Interviewer: The target is a corrinoid adenosyltransferase from Leptospiraceae. Its site is mostly helical and sets greasy side chains beside acids, bases and hydroxyls, so a binder has to cover the oily parts without stranding the polar ones.

The target sequence is: MKIYTKTGDKGQTSLASGKRVSKSSPKVDLYGTCDELNSTVGIVISFLPEGSKIISDLTQIQNILFELGSELAGYKNQERESALLQSDVQFLENSIDKMQESLSPIKNFILPGGSQPSSFLHLSRTICRRLERKMVLAIETGDSIPEISIQYINRLSDYFFVAARFSNFENGLQDIFWEAR

The starting minibinder, 93 residues long, is: DEESEDEEEADELDREFTELLAKVFAAMDKVEDNPEAERKLSELFAEIAQIIREGKENGRPNRKVRREIIKILKKIWKILKEALEKKEDDDDS

Co-folded model of the target and the binder:
Amino acid sequence: MKIYTKTGDKGQTSLASGKRVSKSSPKVDLYGTCDELNSTVGIVISFLPEGSKIISDLTQIQNILFELGSELAGYKNQERESALLQSDVQFLENSIDKMQESLSPIKNFILPGGSQPSSFLHLSRTICRRLERKMVLAIETGDSIPEISIQYINRLSDYFFVAARFSNFENGLQDIFWEAR
Amino acid sequence: DEESEDEEEADELDREFTELLAKVFAAMDKVEDNPEAERKLSELFAEIAQIIREGKENGRPNRKVRREIIKILKKIWKILKEALEKKEDDDDS
Repeated sequence: MKIYTKTGDKGQTSLASGKRVSKSSPKVDLYGTCDELNSTVGIVISFLPEGSKIISDLTQIQNILFELGSELAGYKNQERESALLQSDVQFLENSIDKMQESLSPIKNFILPGGSQPSSFLHLSRTICRRLERKMVLAIETGDSIPEISIQYINRLSDYFFVAARFSNFENGLQDIFWEAR
Repeated sequence: DEESEDEEEADELDREFTELLAKVFAAMDKVEDNPEAERKLSELFAEIAQIIREGKENGRPNRKVRREIIKILKKIWKILKEALEKKEDDDDS
């Protein structure tokens, strides 16, 4: 029995793969950021009215983020290289396109503080961009992160931006068009 | 002057919420790799989601729910501010 494994040495935590790693290791860091992102998506869902058309999108996104987080923590799906599929990226693209059909072209400043769902979608986008940067750095330092996972996170950032605008649109067209005189 | 007032909500609580969220949003964009801060933030974000869900279920007034969220956003802001300072808490304390 190793002497230092009893406490996890205060800097160690367990991952989905059963390996014990340092809290500062790249895998723990990626998982933590992915979990942080998933929590902010949960806040968005909590703020959305029951009839919101993007609740099902965000629920699916939470499921994919859970699978991605497990992958980033070292768990491998035994059936394929990544838990994510190209169809997951296509879903985001289709959802973005559908929302954009309802939105006006961007002609004015977009304020981060709109409705509560919109505000937290902007926060989600910020965390999503940070996760992407960390994933890219991990690849550059030798980690094998599937390319599809990078594609998904990159597109998800775009989804959050469009969804933030869309959530304001759903809550009230008046709020979207009200501007300083 | 009239433009600034027209853009602001008339509610002091809404102003505090919006300003605090803007601070949090700006700080989140600047935060570098800090796993301890991120873990604490994940817990606090989950707490916000719970407060909102419980408020809806129990019919709590929106202003009371928002006041509770502001308290948690202040905790988030404090964590982010500390994470942005150089020399982390180990070196400068």

How do the two meet?

Designer: Mainly through the binder's first two helices, and every swap we discuss is in the binder. All structures and outcomes here come from computation, not from experiment.

Interviewer: Does E38M sacrifice binding strength?

Designer: Yes, predicted strength falls. E38, on helix 2, forms salt bridges with target R130 and K134 and a hydrogen bond to target T33. With methionine, the binder finds no reliable placement. Losing those bonds probably outweighs any relief from repulsion by target D29 and E36.

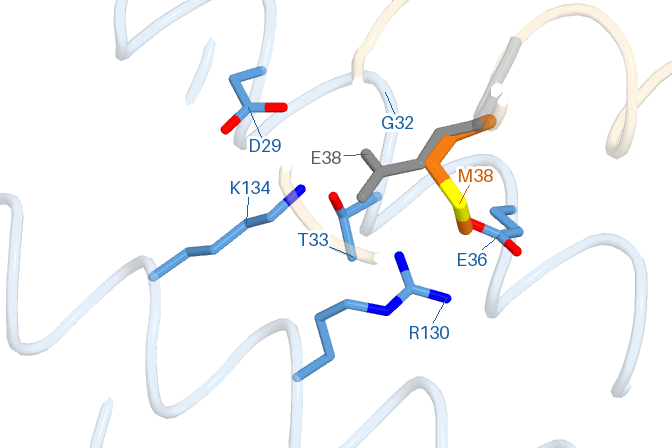
E38M laid onto the earlier pose, with the old side chain gray, the new one orange, and target residues including T33, R130 and K134 blue. These views use one predicted model apiece and draw its polar contacts as dashes; the text follows the consensus of the predictions, so the two can differ.

Interviewer: True or false: with E38W+K56I, the binder no longer binds as well as the best design so far.

Designer: True, it is predicted to bind less well, and its position becomes uncertain. Tryptophan cannot replace E38's salt bridges, and isoleucine cannot make the hydrogen bonds that K56, further along helix 2, gives to the backbone of target S46 and L48. Either loss could matter.

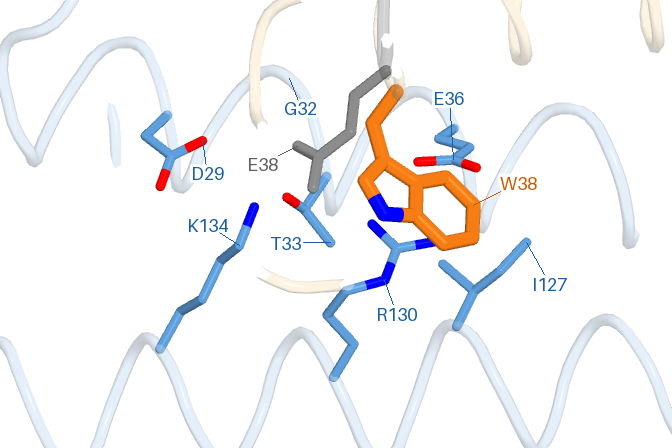
E38W laid onto the earlier pose, near target T33, R130 and K134.

Interviewer: Is D33K+P35K a gain or a loss for binding?

Designer: Seemingly a loss, by prediction. The binder's loop residue D33 pairs with target K134, while P35, early in helix 2, rests against target D29. The variant has no dependable pose. Turning that salt bridge into a meeting of positive charges may contribute, as may losing proline's rigidity.

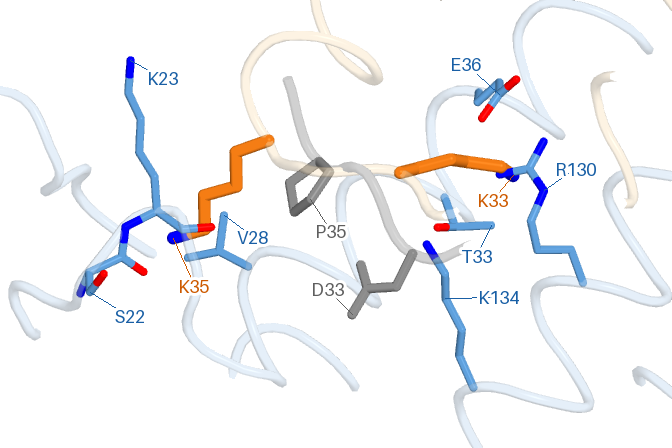
D33K+P35K laid onto the earlier pose, near target T33, E36, R130 and K134.

Interviewer: Does L21Y+N34T cost binding strength?

Designer: No, predicted strength improves, making this the best design so far. On helix 1, Y21 keeps leucine's packing against target S119 and F120 and adds a hydrogen bond to the S119 backbone. Binder S42 and A49 also gain hydrogen bonds. Loop position 34 makes no lasting contact either way, so tyrosine is the likelier cause, though the swaps come together.

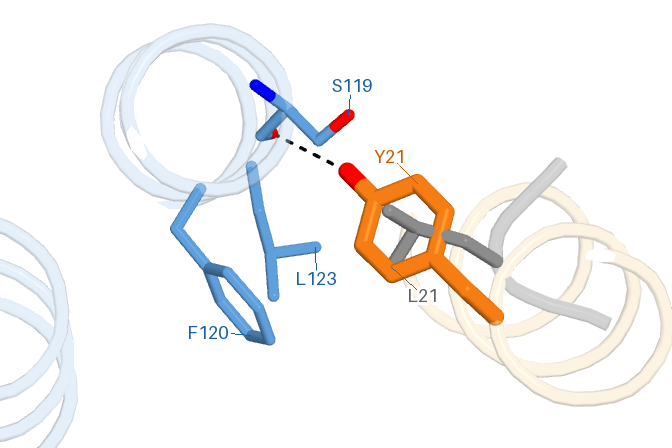
L21Y beside target S119, F120 and L123.

Interviewer: True or false: with S42R, the binder falls behind the best design so far.

Designer: True, it is predicted to bind far less well. S42, on helix 2, sits close against target D35 and E36 and hydrogen-bonds to D35 and S39. Arginine might seem suited to those acids, yet no convincing complex forms. There is probably too little room for it.

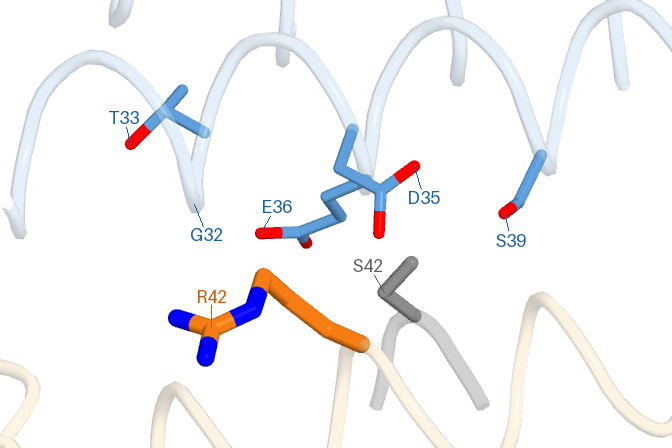
S42R beside target D35, E36 and S39.

Interviewer: In your view, is F25L+M28Q a gain or a loss?

Designer: A large predicted loss. On helix 1, F25 lies against target P112, H122 and L123, and M28 against target L123 and I127. With a smaller group at 25 and a polar one at 28, the binder has no settled placement. This largely nonpolar patch is presumably left poorly covered, though I cannot divide the blame.

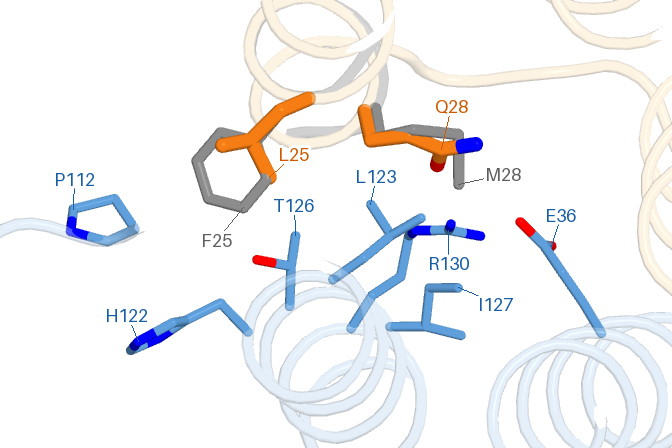
F25L+M28Q laid onto the earlier pose, near target P112, H122, L123 and I127.

Interviewer: Does I52F sacrifice binding strength?

Designer: Yes, heavily, in the prediction. I52, on helix 2, nestles against target S46 and F47. Phenylalanine is also hydrophobic, but leaves the docking uncertain. Its broad, rigid ring probably does not fit where the branched chain does.

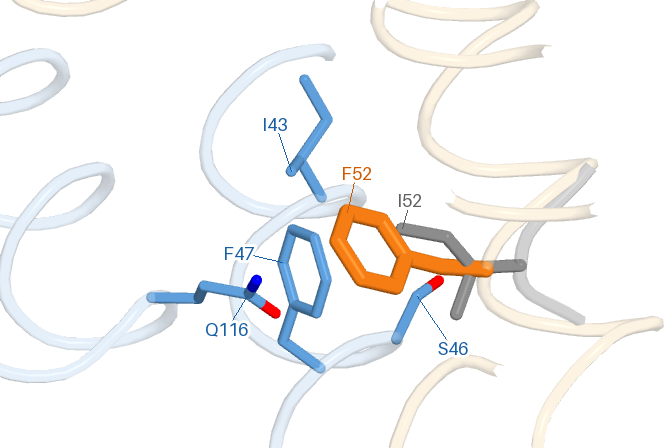
I52F laid onto the earlier pose, near target I43, S46 and F47.

Interviewer: True or false: P35F+E38R binds less well than the best design so far.

Designer: True, and by a wide predicted margin, with no trustworthy pose. P35 only grazes target D29, but E38 holds target R130 and K134, which arginine would be expected to repel. The ring at 35 may also hurt. Still, methionine, tryptophan and arginine at 38 all accompany losses, suggesting that the acid matters.

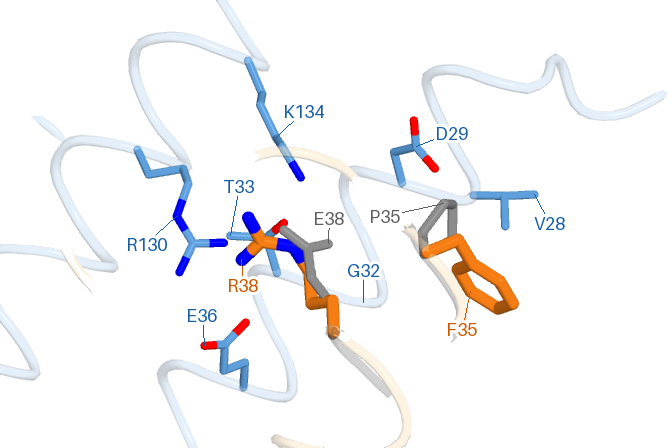
P35F+E38R laid onto the earlier pose, near target D29, T33, R130 and K134.

Interviewer: Would you call S42G+R66P a gain or a loss?

Designer: Seemingly neither; the prediction is a wash, so the best design so far stays. Glycine gives up serine's side-chain hydrogen bonds but keeps the backbone one to target S39. Position 66, on helix 3, loses a faint touch on target Q116, and binder Y21 slips off target F120. Set beside S42R, this suggests that smallness matters more at 42 than the hydroxyl.

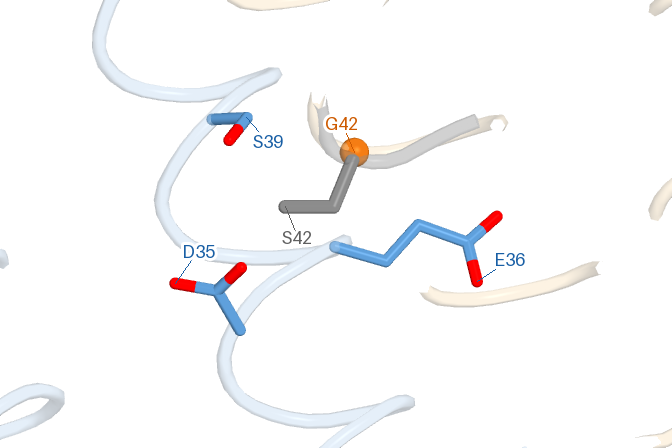
S42G beside target D35, E36 and S39.

Interviewer: Does Y21V+M28L give up binding strength?

Designer: Yes, predicted strength drops. Valine still touches target S119, but loses the hydrogen bond and the contact with target F120. L28 meets target T126 instead of L123 and I127, although binder F45 now reaches I127. Both new side chains are shorter, so lost reach is a plausible cause.

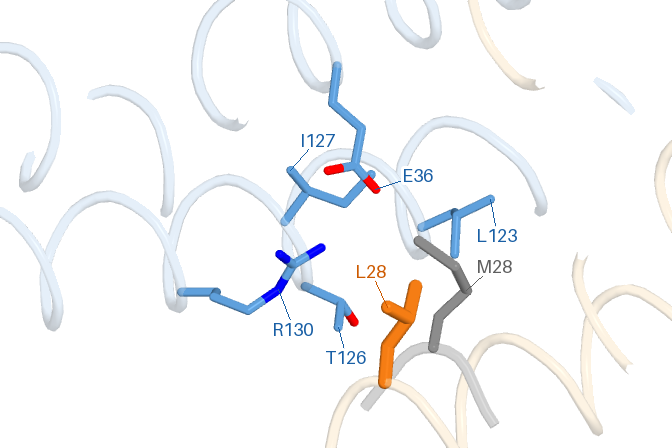
M28L beside target L123, T126 and I127.

Interviewer: True or false: with F17L+D29E, the binder is weaker than the best design so far.

Designer: True, it is expected to bind less well. Both swaps are on helix 1. L17 still contacts target Q116, while binder E29 only brushes target T126, where aspartate rests more fully. Binder S42 also loses some hold on target D35 and S39. The fit may loosen, but these contacts do not single out either swap.

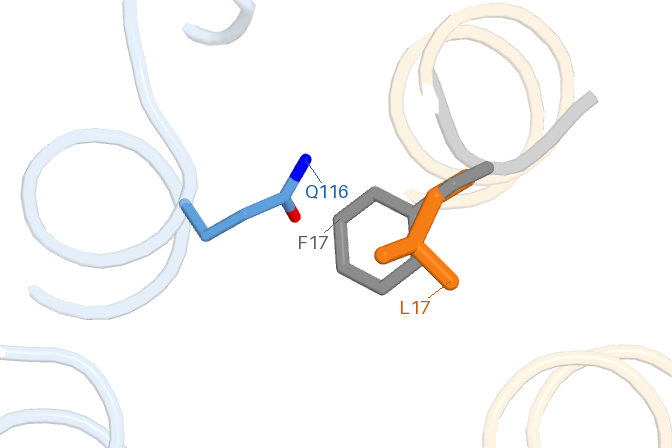
F17L beside target Q116, with the old binder laid onto the new pose.

Interviewer: Is A49L a gain or a loss, as you see it?

Designer: A severe loss, as modelled. A49, on helix 2, tucks against target G42 and I43, with its backbone hydrogen-bonded to target S46. Leucine leaves no credible arrangement. Facing a glycine lets helices approach closely, and the added bulk probably forces them apart.

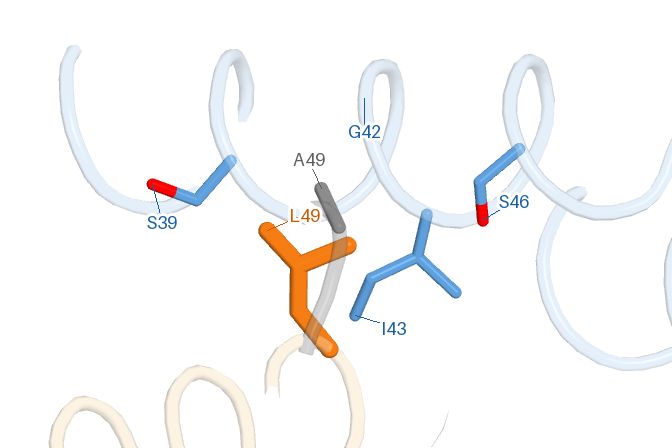
A49L beside target S39, G42, I43 and S46.

Interviewer: Does L41K sacrifice binding strength?

Designer: No, predicted strength rises, and this becomes the best design so far. Leucine at this helix 2 position hardly reaches target E36. Lysine lies along it and forms a salt bridge, which apparently outweighs having positive target R130 nearby. With only one swap made, the credit is clear.

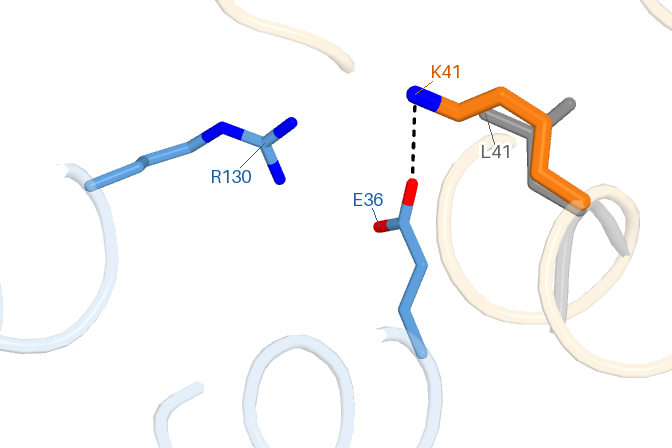
L41K beside target E36 and R130.

Interviewer: True or false: P61F+K86E no longer matches the best design so far.

Designer: True, predicted binding is much weaker. Neither original residue touches the target steadily, nor does E86 on helix 3. F61, in a loop, now meets target F47, but the binder shifts and its I69 loses contact with F47. The new ring may compete for that spot, or losing proline may alter the loop. An effect of E86 cannot be excluded.

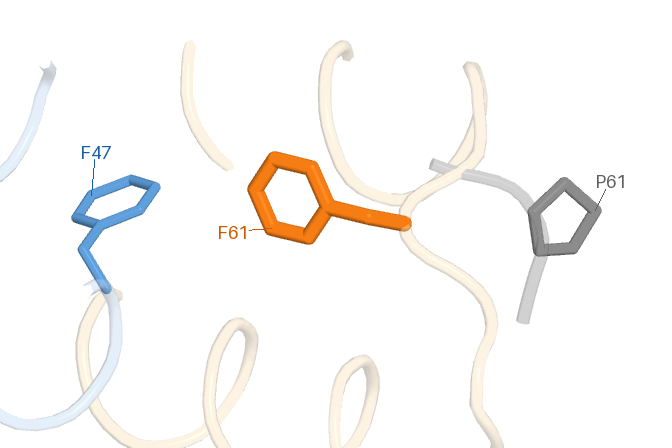
P61F beside target F47, with the old binder laid onto the new pose.

Interviewer: Would you judge F25I+D33E a gain or a loss?

Designer: Seemingly a large loss, with no firm pose predicted. In the best design so far, binder D33 has no steady target partner, whereas F25 covers target H122 and L123. Suspicion therefore falls on removing the ring. That fits the F25L design too, although neither changes position 25 alone.

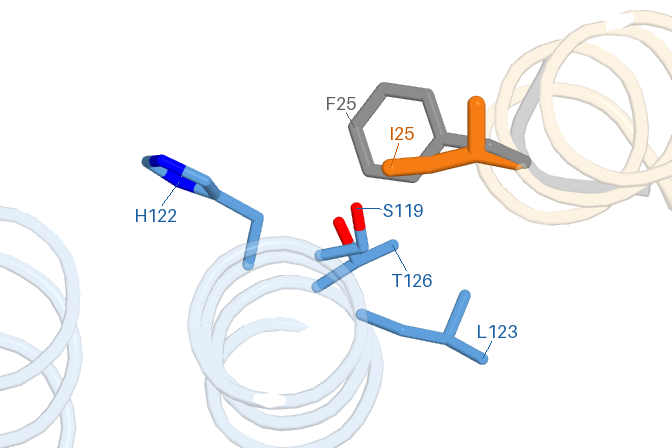
F25I laid onto the earlier pose, near target H122, L123 and T126.

Interviewer: Does D14T+I48V sacrifice binding strength?

Designer: No, predicted strength improves, and both swaps are kept. Position 14, on helix 1, has no persistent target contact before or after. On helix 2, V48 rests against target I43 just as isoleucine does. The contacts do not explain this gain.

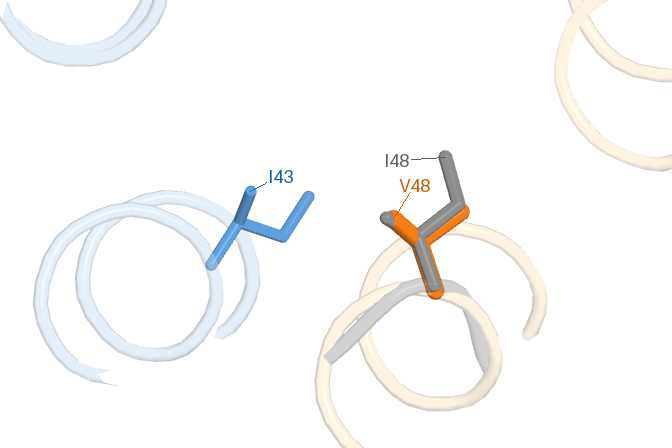
I48V beside target I43.

Interviewer: Which design is best overall?

Designer: That one, carrying D14T+L21Y+N34T+L41K+I48V. It is predicted to bind far better than the start, with a confidently modelled interface.

Its sequence is: DEESEDEEEADELTREFTELYAKVFAAMDKVEDTPEAERKKSELFAEVAQIIREGKENGRPNRKVRREIIKILKKIWKILKEALEKKEDDDDS

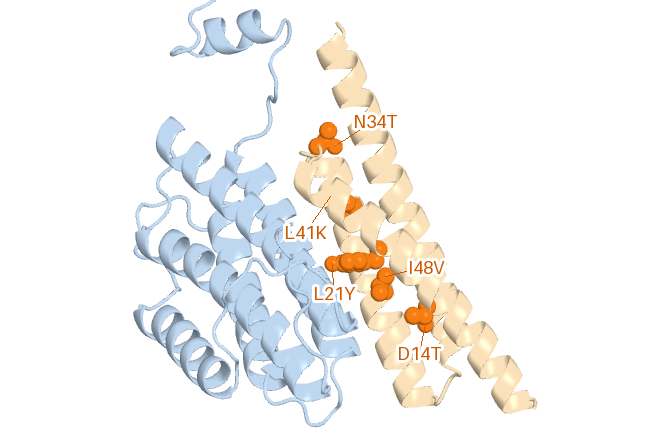
The whole final complex, with the target pale blue, the binder pale orange, and side chains that differ from the start as orange spheres.

Interviewer: What does this target want from a binder?

Designer: On helix 1, the predictions favor large side chains: F17 against target Q116 and F120, Y21 packing and hydrogen-bonding at target S119, F25 over target P112, H122 and L123, and M28 reaching target L123 and I127. That evidence comes from paired swaps, so each residue's share is uncertain.

On helix 2, they favor matched charges, with an acid at 38 for target R130 and K134 and lysine at 41 for target E36. They favor small residues at 42 and 49, and branched aliphatic ones at 48 and 52, facing target I43 and F47. Binder F45 spans the middle of the site, though it is never varied, and K56 bonds to the target backbone at the far end.

The changes to avoid, by these predictions, are removing the acid at 38, shrinking the large helix 1 side chains, and adding bulk at 42, 49 or 52, even when the charge or greasiness looks well matched.